Side-chain replacements in a minibinder against DnrN

The target is the iron-sulfur cluster repair protein DnrN from Neisseriaceae, or possibly one domain of it. All structures and binding outcomes here are computed, not measured.

Starting design, 91 residues: QNLDDYEVYLFSFEAEYEKDYSDAGAEDYYEVMFTNKDGKILGVAFAVDKDGNAKVYVLDKNGDVKLVEKVKGLKKKDIKEVAKEALKKVQ

Target sequence: MIDHELWQNASDSDIIDHILPRYHDTHRRQLDELIPLAEKVAGVHAGKFPAEMVPLLHTIQGELLSHMMKEERILFPMLKQGAGRAAAMPVRMMMHEHTEHDAAIERLLEITDNLQAPADACRSWQQLYSLAQELVDDLRDHIDLEDNILFARVLA

A model of the two together, with the target as the first chain:
Amino acid sequence: MIDHELWQNASDSDIIDHILPRYHDTHRRQLDELIPLAEKVAGVHAGKFPAEMVPLLHTIQGELLSHMMKEERILFPMLKQGAGRAAAMPVRMMMHEHTEHDAAIERLLEITDNLQAPADACRSWQQLYSLAQELVDDLRDHIDLEDNILFARVLA
Amino acid sequence: QNLDDYEVYLFSFEAEYEKDYSDAGAEDYYEVMFTNKDGKILGVAFAVDKDGNAKVYVLDKNGDVKLVEKVKGLKKKDIKEVAKEALKKVQ
Repeated sequence: MIDHELWQNASDSDIIDHILPRYHDTHRRQLDELIPLAEKVAGVHAGKFPAEMVPLLHTIQGELLSHMMKEERILFPMLKQGAGRAAAMPVRMMMHEHTEHDAAIERLLEITDNLQAPADACRSWQQLYSLAQELVDDLRDHIDLEDNILFARVLA
Repeated sequence: QNLDDYEVYLFSFEAEYEKDYSDAGAEDYYEVMFTNKDGKILGVAFAVDKDGNAKVYVLDKNGDVKLVEKVKGLKKKDIKEVAKEALKKVQ
């Protein structure tokens, strides 16, 4: 959960310096771990494991990496430099992409029964869903901090 | 300015996102953003109608736009090069 009071009082630079290691670097590690584990579990449990999870994770990874690169290379430097209204269109584009990330999360939860493994799921399957839950929770917090605090200041 | 040292990023979205452009008949919007190692950022916006006819704007640091060109039949593959030419016109 994002502490809105803490971050409402923080500078754009401090918020960005938190987001980069806490969310951007974390998501890269999370997806690098999740995808091979999902492929392993899918291969062992063909016919029982949701077949759509592996391709969905690849889609999430590709879209999230592209999204974060635009923030890291363009938008965050603009905000640190005090770009004002010049950042408004990039901000709106990033916020739109966040709605697509939200939809991908909802699809992930739908195909996995809210990340509830079957009672007889192997340890790797249980670990996969535990790690996927961490990604979901972190990505929701990441989007909340960006949309409702950092980017809201640009559009105000 | 030598744009060869700039990284170039394309931001693309549909015009329904931005009412001013949608009301003007644009179908697609693009912003081509250039950044270099020193952190300098330059921007070019495109408002493109359904026939590919584009109004090309250079962005200032405040986000205000200056129309610098109209291009008929703009193809997506040409957007980055057209953006570079637009920036040269305002130097």

The starting design lays its strands across the target's helices. Binder Tyr9, Phe11, Phe13, Met33, Thr35 and Ile41 cover a largely nonpolar surface around target Ile74, Met78, Pro90 and Met93. Binder Glu7, Glu18 and Asp64 form salt bridges with target Arg73, Arg92 and Arg85, respectively. Each step makes one replacement in the parent, the best design so far, and is compared with it.

1. If the binder takes on M33I, its engagement with the target will likely be impaired. Met33, on strand 2, rests against target Ile74 and Met78, whereas the variant cannot be placed reliably. Shorter, branched isoleucine may lack the reach and flexibility of methionine.

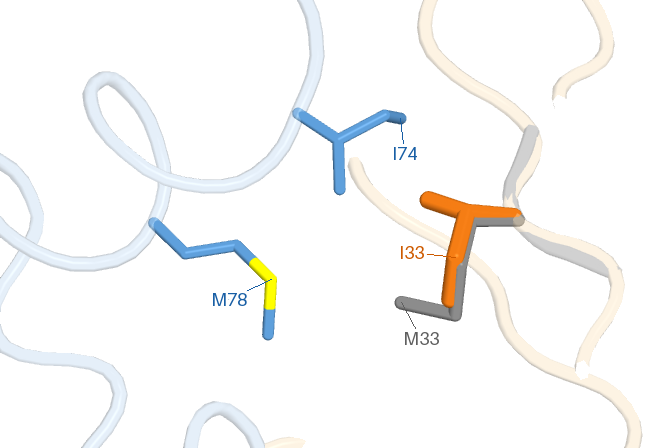
M33I laid onto the parent's pose, with the old side chain gray, the new one orange and target Ile74 and Met78 blue. Only one of the repeated predictions is pictured each time, with dashes for its possible hydrogen bonds; the text goes by what most predictions agree on, which may be fewer bonds.

2. F11I is predicted to weaken binding. From strand 1, Phe11 touches target Lys70, Ile74, Pro90, Met93 and Met94. Isoleucine yields no trustworthy pose, suggesting that a smaller nonpolar group cannot stand in for the broad ring.

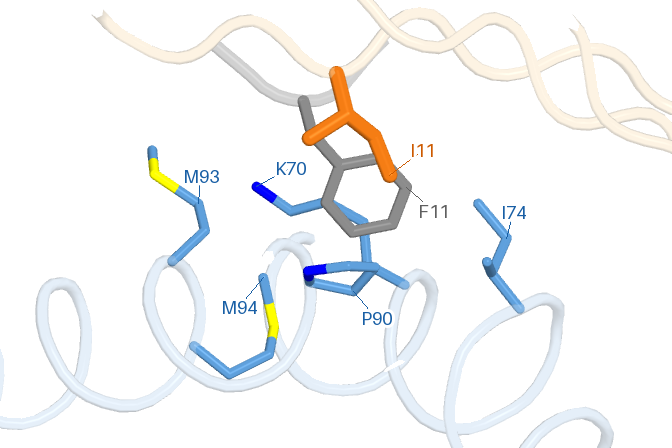
F11I with target Lys70, Ile74, Pro90, Met93 and Met94.

3. The Y9Q variant is expected to be less able to bind. Tyr9, also on strand 1, lies against target Arg73 and Ile74, and with glutamine the binder's placement becomes uncertain. A flexible amide probably covers these side chains less well than a flat ring.

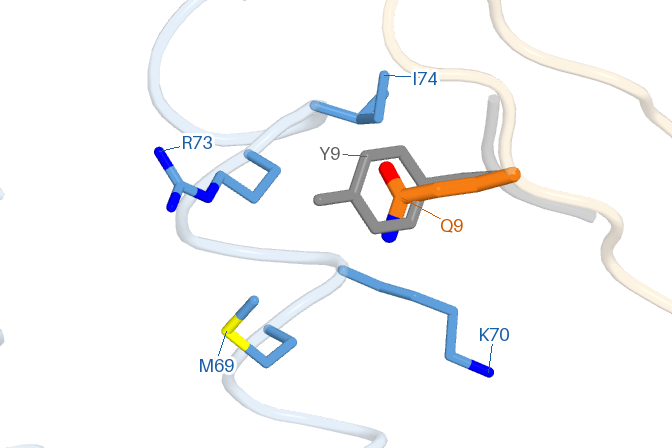
Y9Q laid onto the parent's pose, with target Met69, Lys70, Arg73 and Ile74.

4. With F11L, engagement will likely suffer. The ring spanning target Lys70 to Met94 is again removed, and again no dependable pose emerges. Leucine and isoleucine branch differently yet both fall short, which points to a need for phenylalanine's size or flatness.

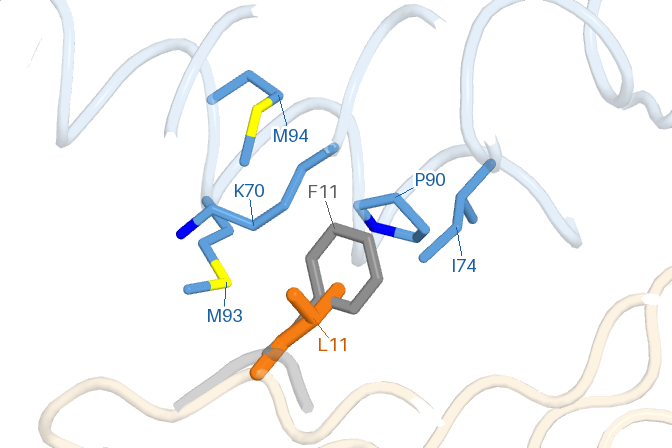
F11L with target Lys70, Ile74, Pro90, Met93 and Met94.

5. V65W is predicted to strengthen binding greatly, and the variant becomes the parent. Neither valine nor tryptophan holds a steady target contact from this strand 5 position. Elsewhere, binder Glu18 loses contact with target Met89, and binder Ile41 with target Pro77. These changes do not explain the gain.

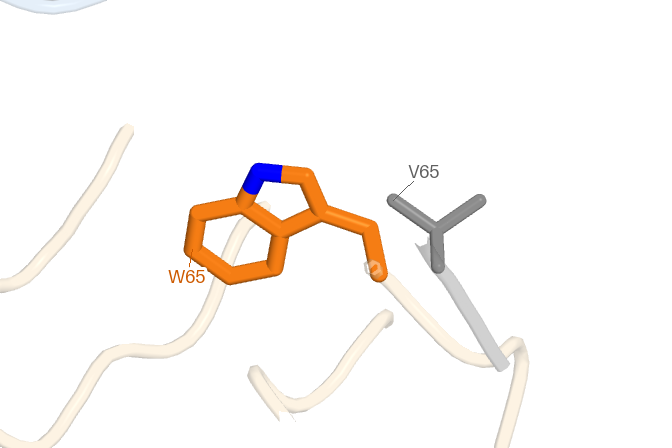
V65W, with no target residue close enough to be drawn.

6. The I41D variant is expected to be far less able to bind. In the parent, Ile41 on strand 3 leans on target Ile74; with aspartate, no reliable pose is found. A charge beside this nonpolar surface would probably shed water without gaining a partner.

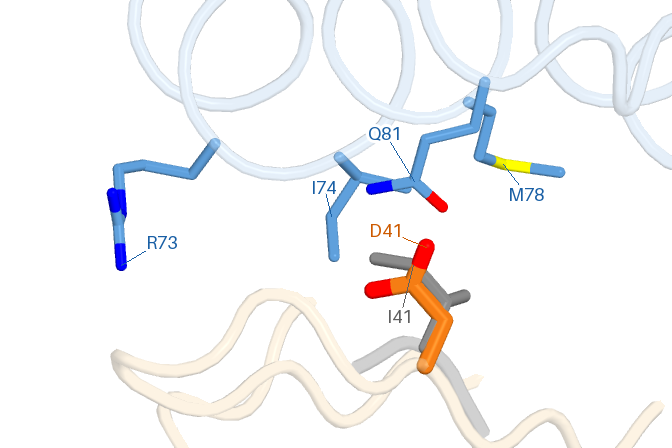
I41D laid onto the parent's pose, with target Arg73, Ile74, Met78 and Gln81.

7. If the binder takes on T35D, engagement will likely be impaired. Thr35 on strand 2 touches target Arg73 and Ile74, while aspartate forms a salt bridge with Arg73, and the pose shifts. Binder Phe13 gains target Pro90, and binder Ile41 gains target Pro77 and a backbone hydrogen bond to Gln81. However, binder Tyr9 loses target Lys70, and binder Phe11 loses target Pro90 and Met94. The lost packing appears to outweigh the additions.

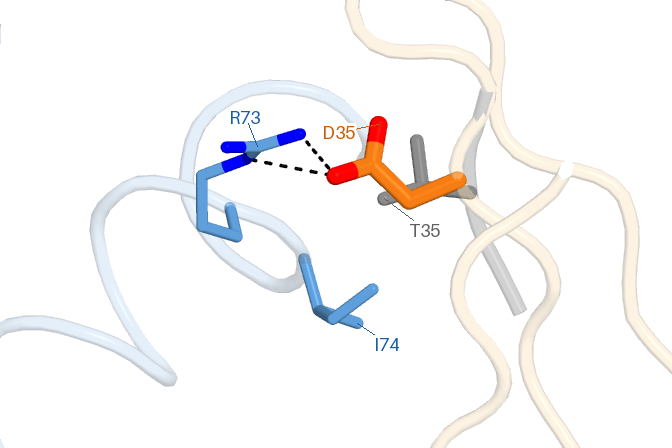
T35D with target Arg73 and Ile74.

8. E31A strengthens predicted binding and is carried forward. Glu31 on strand 2 sits against target Pro90, whereas alanine meets target Met93. Binder Ala45 picks up target Met89 as binder Tyr29 loses it, and binder Trp65 now hydrogen-bonds to the backbone of target Ala86. Removing a charge from nonpolar surroundings may let the strands settle more snugly.

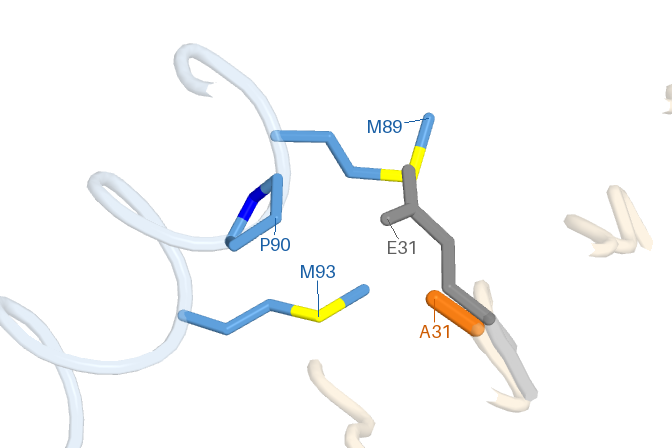
E31A with target Met89, Pro90 and Met93.

9. The Y29M variant is expected to bind about as well as the parent, which is retained. Tyr29 on strand 2 only grazes target Met93, while methionine packs against target Met89. An added nonpolar contact need not bring a net benefit.

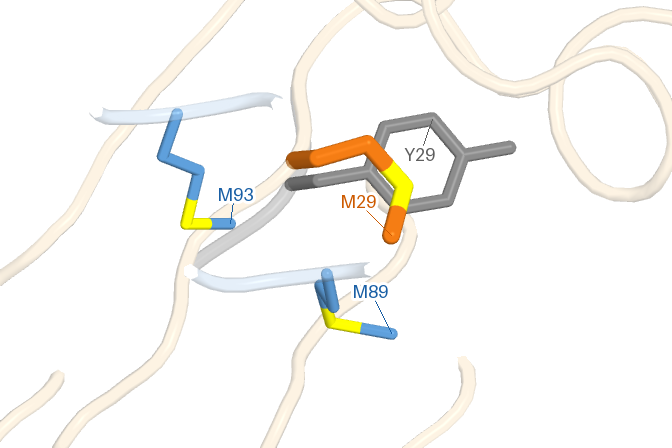
Y29M with target Met89 and Met93.

10. With E7W, engagement will likely be reduced. Glu7 on strand 1 forms a salt bridge with target Arg73, which tryptophan merely brushes. Binder Thr35 also loses that arginine, although binder Leu10 gains a backbone hydrogen bond to target Lys70. Charge pairing seems more useful here than bulk.

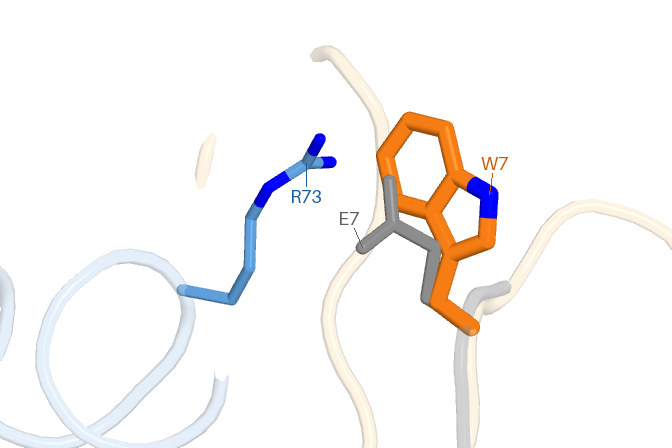
E7W with target Arg73.

11. F13A is predicted to strengthen binding and joins the parent. Phe13 on strand 1 contacts target Met93; alanine keeps that contact and adds target His96. The backbone of binder Leu10 also gains a hydrogen bond to target Lys70. The ring may have been holding the strand away from the target.

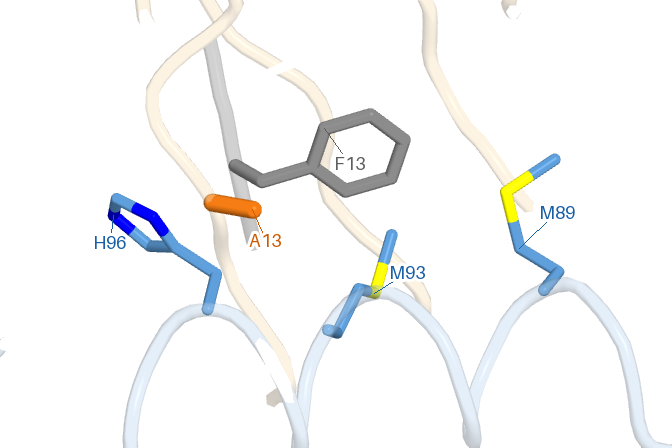
F13A with target Met89, Met93 and His96.

12. The M33W variant is expected to bind less well. Tryptophan keeps methionine's contacts with target Ile74 and Met78 and adds Pro90. Yet the hydrogen bonds from binder Leu10 and Trp65 disappear, and binder Ile41 leaves target Ile74. The large ring probably wedges the neighbouring surfaces apart.

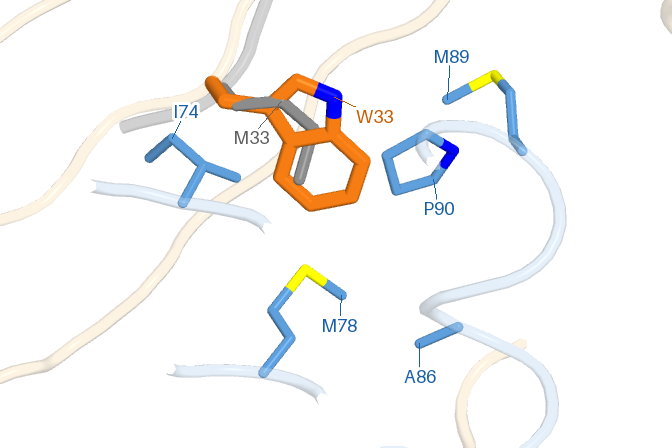
M33W with target Ile74, Met78, Ala86, Met89 and Pro90.

13. If the binder takes on Y21F, engagement will likely be preserved, and the parent stays. In a binder loop, Tyr21 lies against target Arg92, while phenylalanine lies against target Met89. The hydroxyl appears dispensable, with one contact traded for another of similar worth.

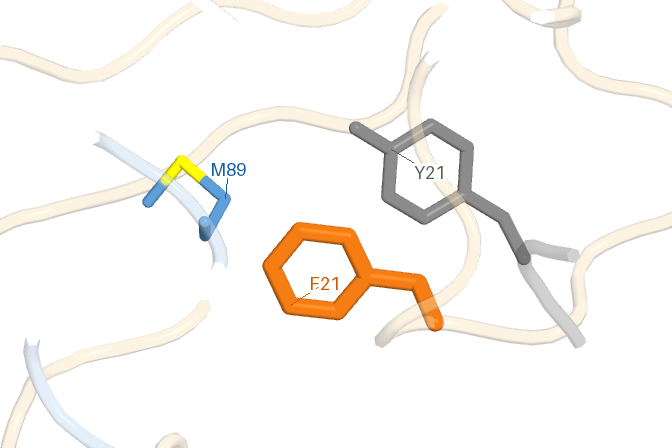
Y21F with target Met89, the parent laid onto the variant's pose.

14. L59H weakens predicted binding. Both side chains touch target Ala86 from strand 4, but with histidine, binder Trp65 loses its hydrogen bond to that residue's backbone. A more polar, rigid ring may disturb the local fit.

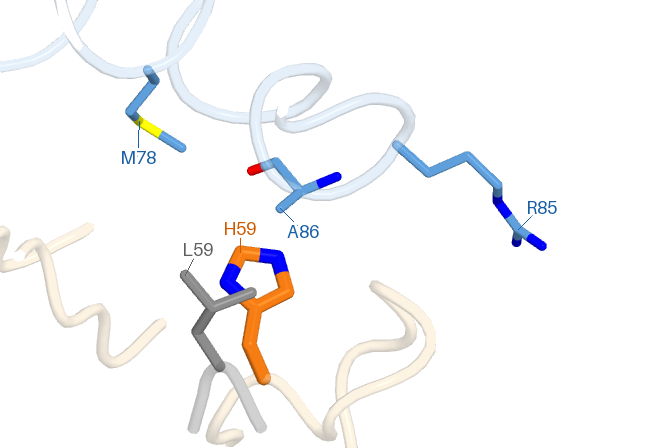
L59H with target Met78, Arg85 and Ala86.

15. The E14P variant is expected to be better able to bind, and it becomes the parent. Glu14 on strand 1 scarcely reaches target His96, whereas proline packs against it. Proline offers a compact nonpolar surface and may also steady the backbone ahead of the loop.

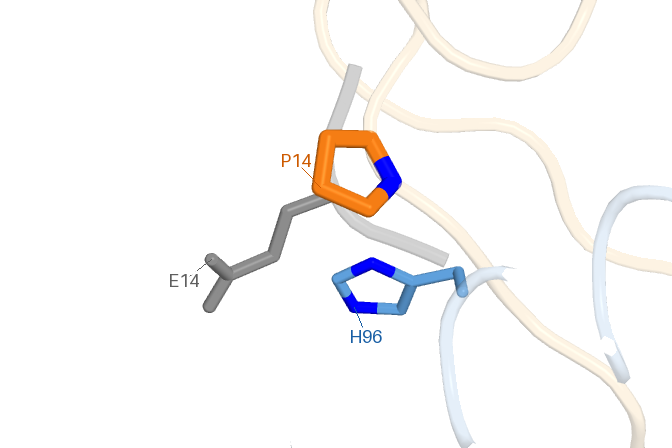
E14P with target His96.

16. With E81K, engagement will likely remain about the same, so the replacement is not kept. Neither side chain makes a lasting target contact from the binder's helix, which may be why reversing the charge matters little.

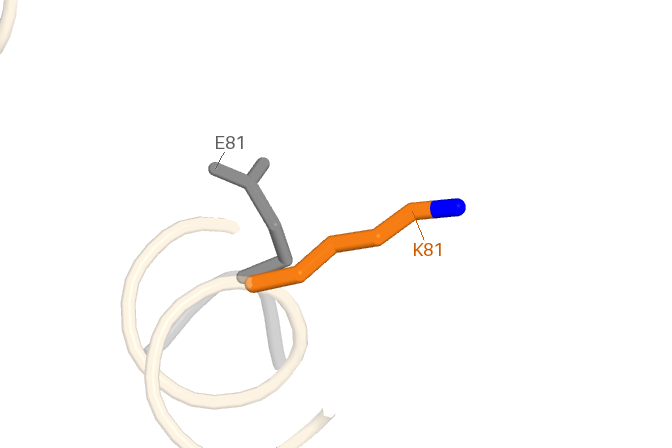
E81K, with no target residue close enough to be drawn.

17. T35F is predicted to weaken binding. Threonine touches target Ile74, and phenylalanine extends this to target Arg73 and Pro77, but binder Ile41 loses its hold on Ile74. The ring seems to gain its contacts by crowding out a useful neighbour.

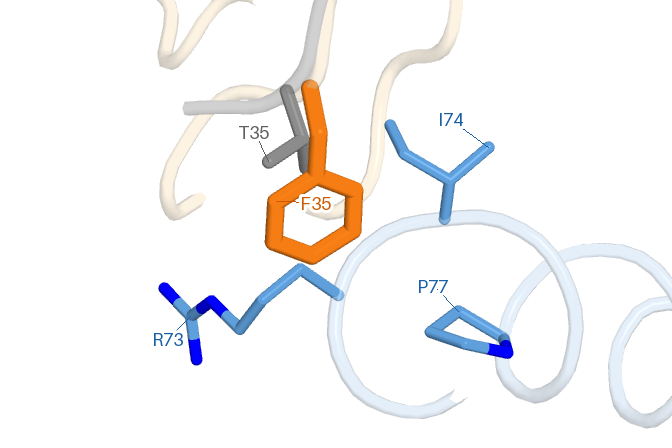
T35F with target Arg73, Ile74 and Pro77.

The best design overall carries F13A/E14P/E31A/V65W. It has a confidently modelled interface and is predicted to bind far better than the start.

Final sequence: QNLDDYEVYLFSAPAEYEKDYSDAGAEDYYAVMFTNKDGKILGVAFAVDKDGNAKVYVLDKNGDWKLVEKVKGLKKKDIKEVAKEALKKVQ

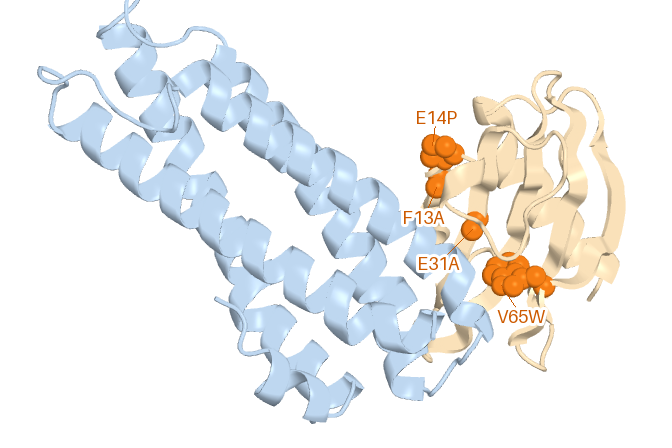
The final complex, with the target pale blue, the binder pale orange and the side chains that differ from the start as orange spheres.

Against this target, the predictions favor closely fitted nonpolar cover for Ile74, Met78, Pro90 and Met93. On the binder, that means aromatic rings at 9 and 11, flexible methionine at 33, modest threonine at 35 and nonpolar isoleucine at 41. Alanines at 13 and 31 suit target Met93, and proline at 14 suits target His96. Binder Leu59 and Trp65 are preferred near target Ala86, although the tryptophan's benefit appears before it has any steady contact.

Around this core, binder Glu7, Asp20 and Asp64 pair with target Arg73, Arg92 and Arg85 in the final model; only Glu7 is tested by replacement. Binder positions 21, 29 and 81 tolerate the changes tried. The predictions disfavor giving up the rings at 9 and 11, placing aspartate beside target Ile74, and adding bulk at 33 or 35, where new contacts come at the expense of existing ones.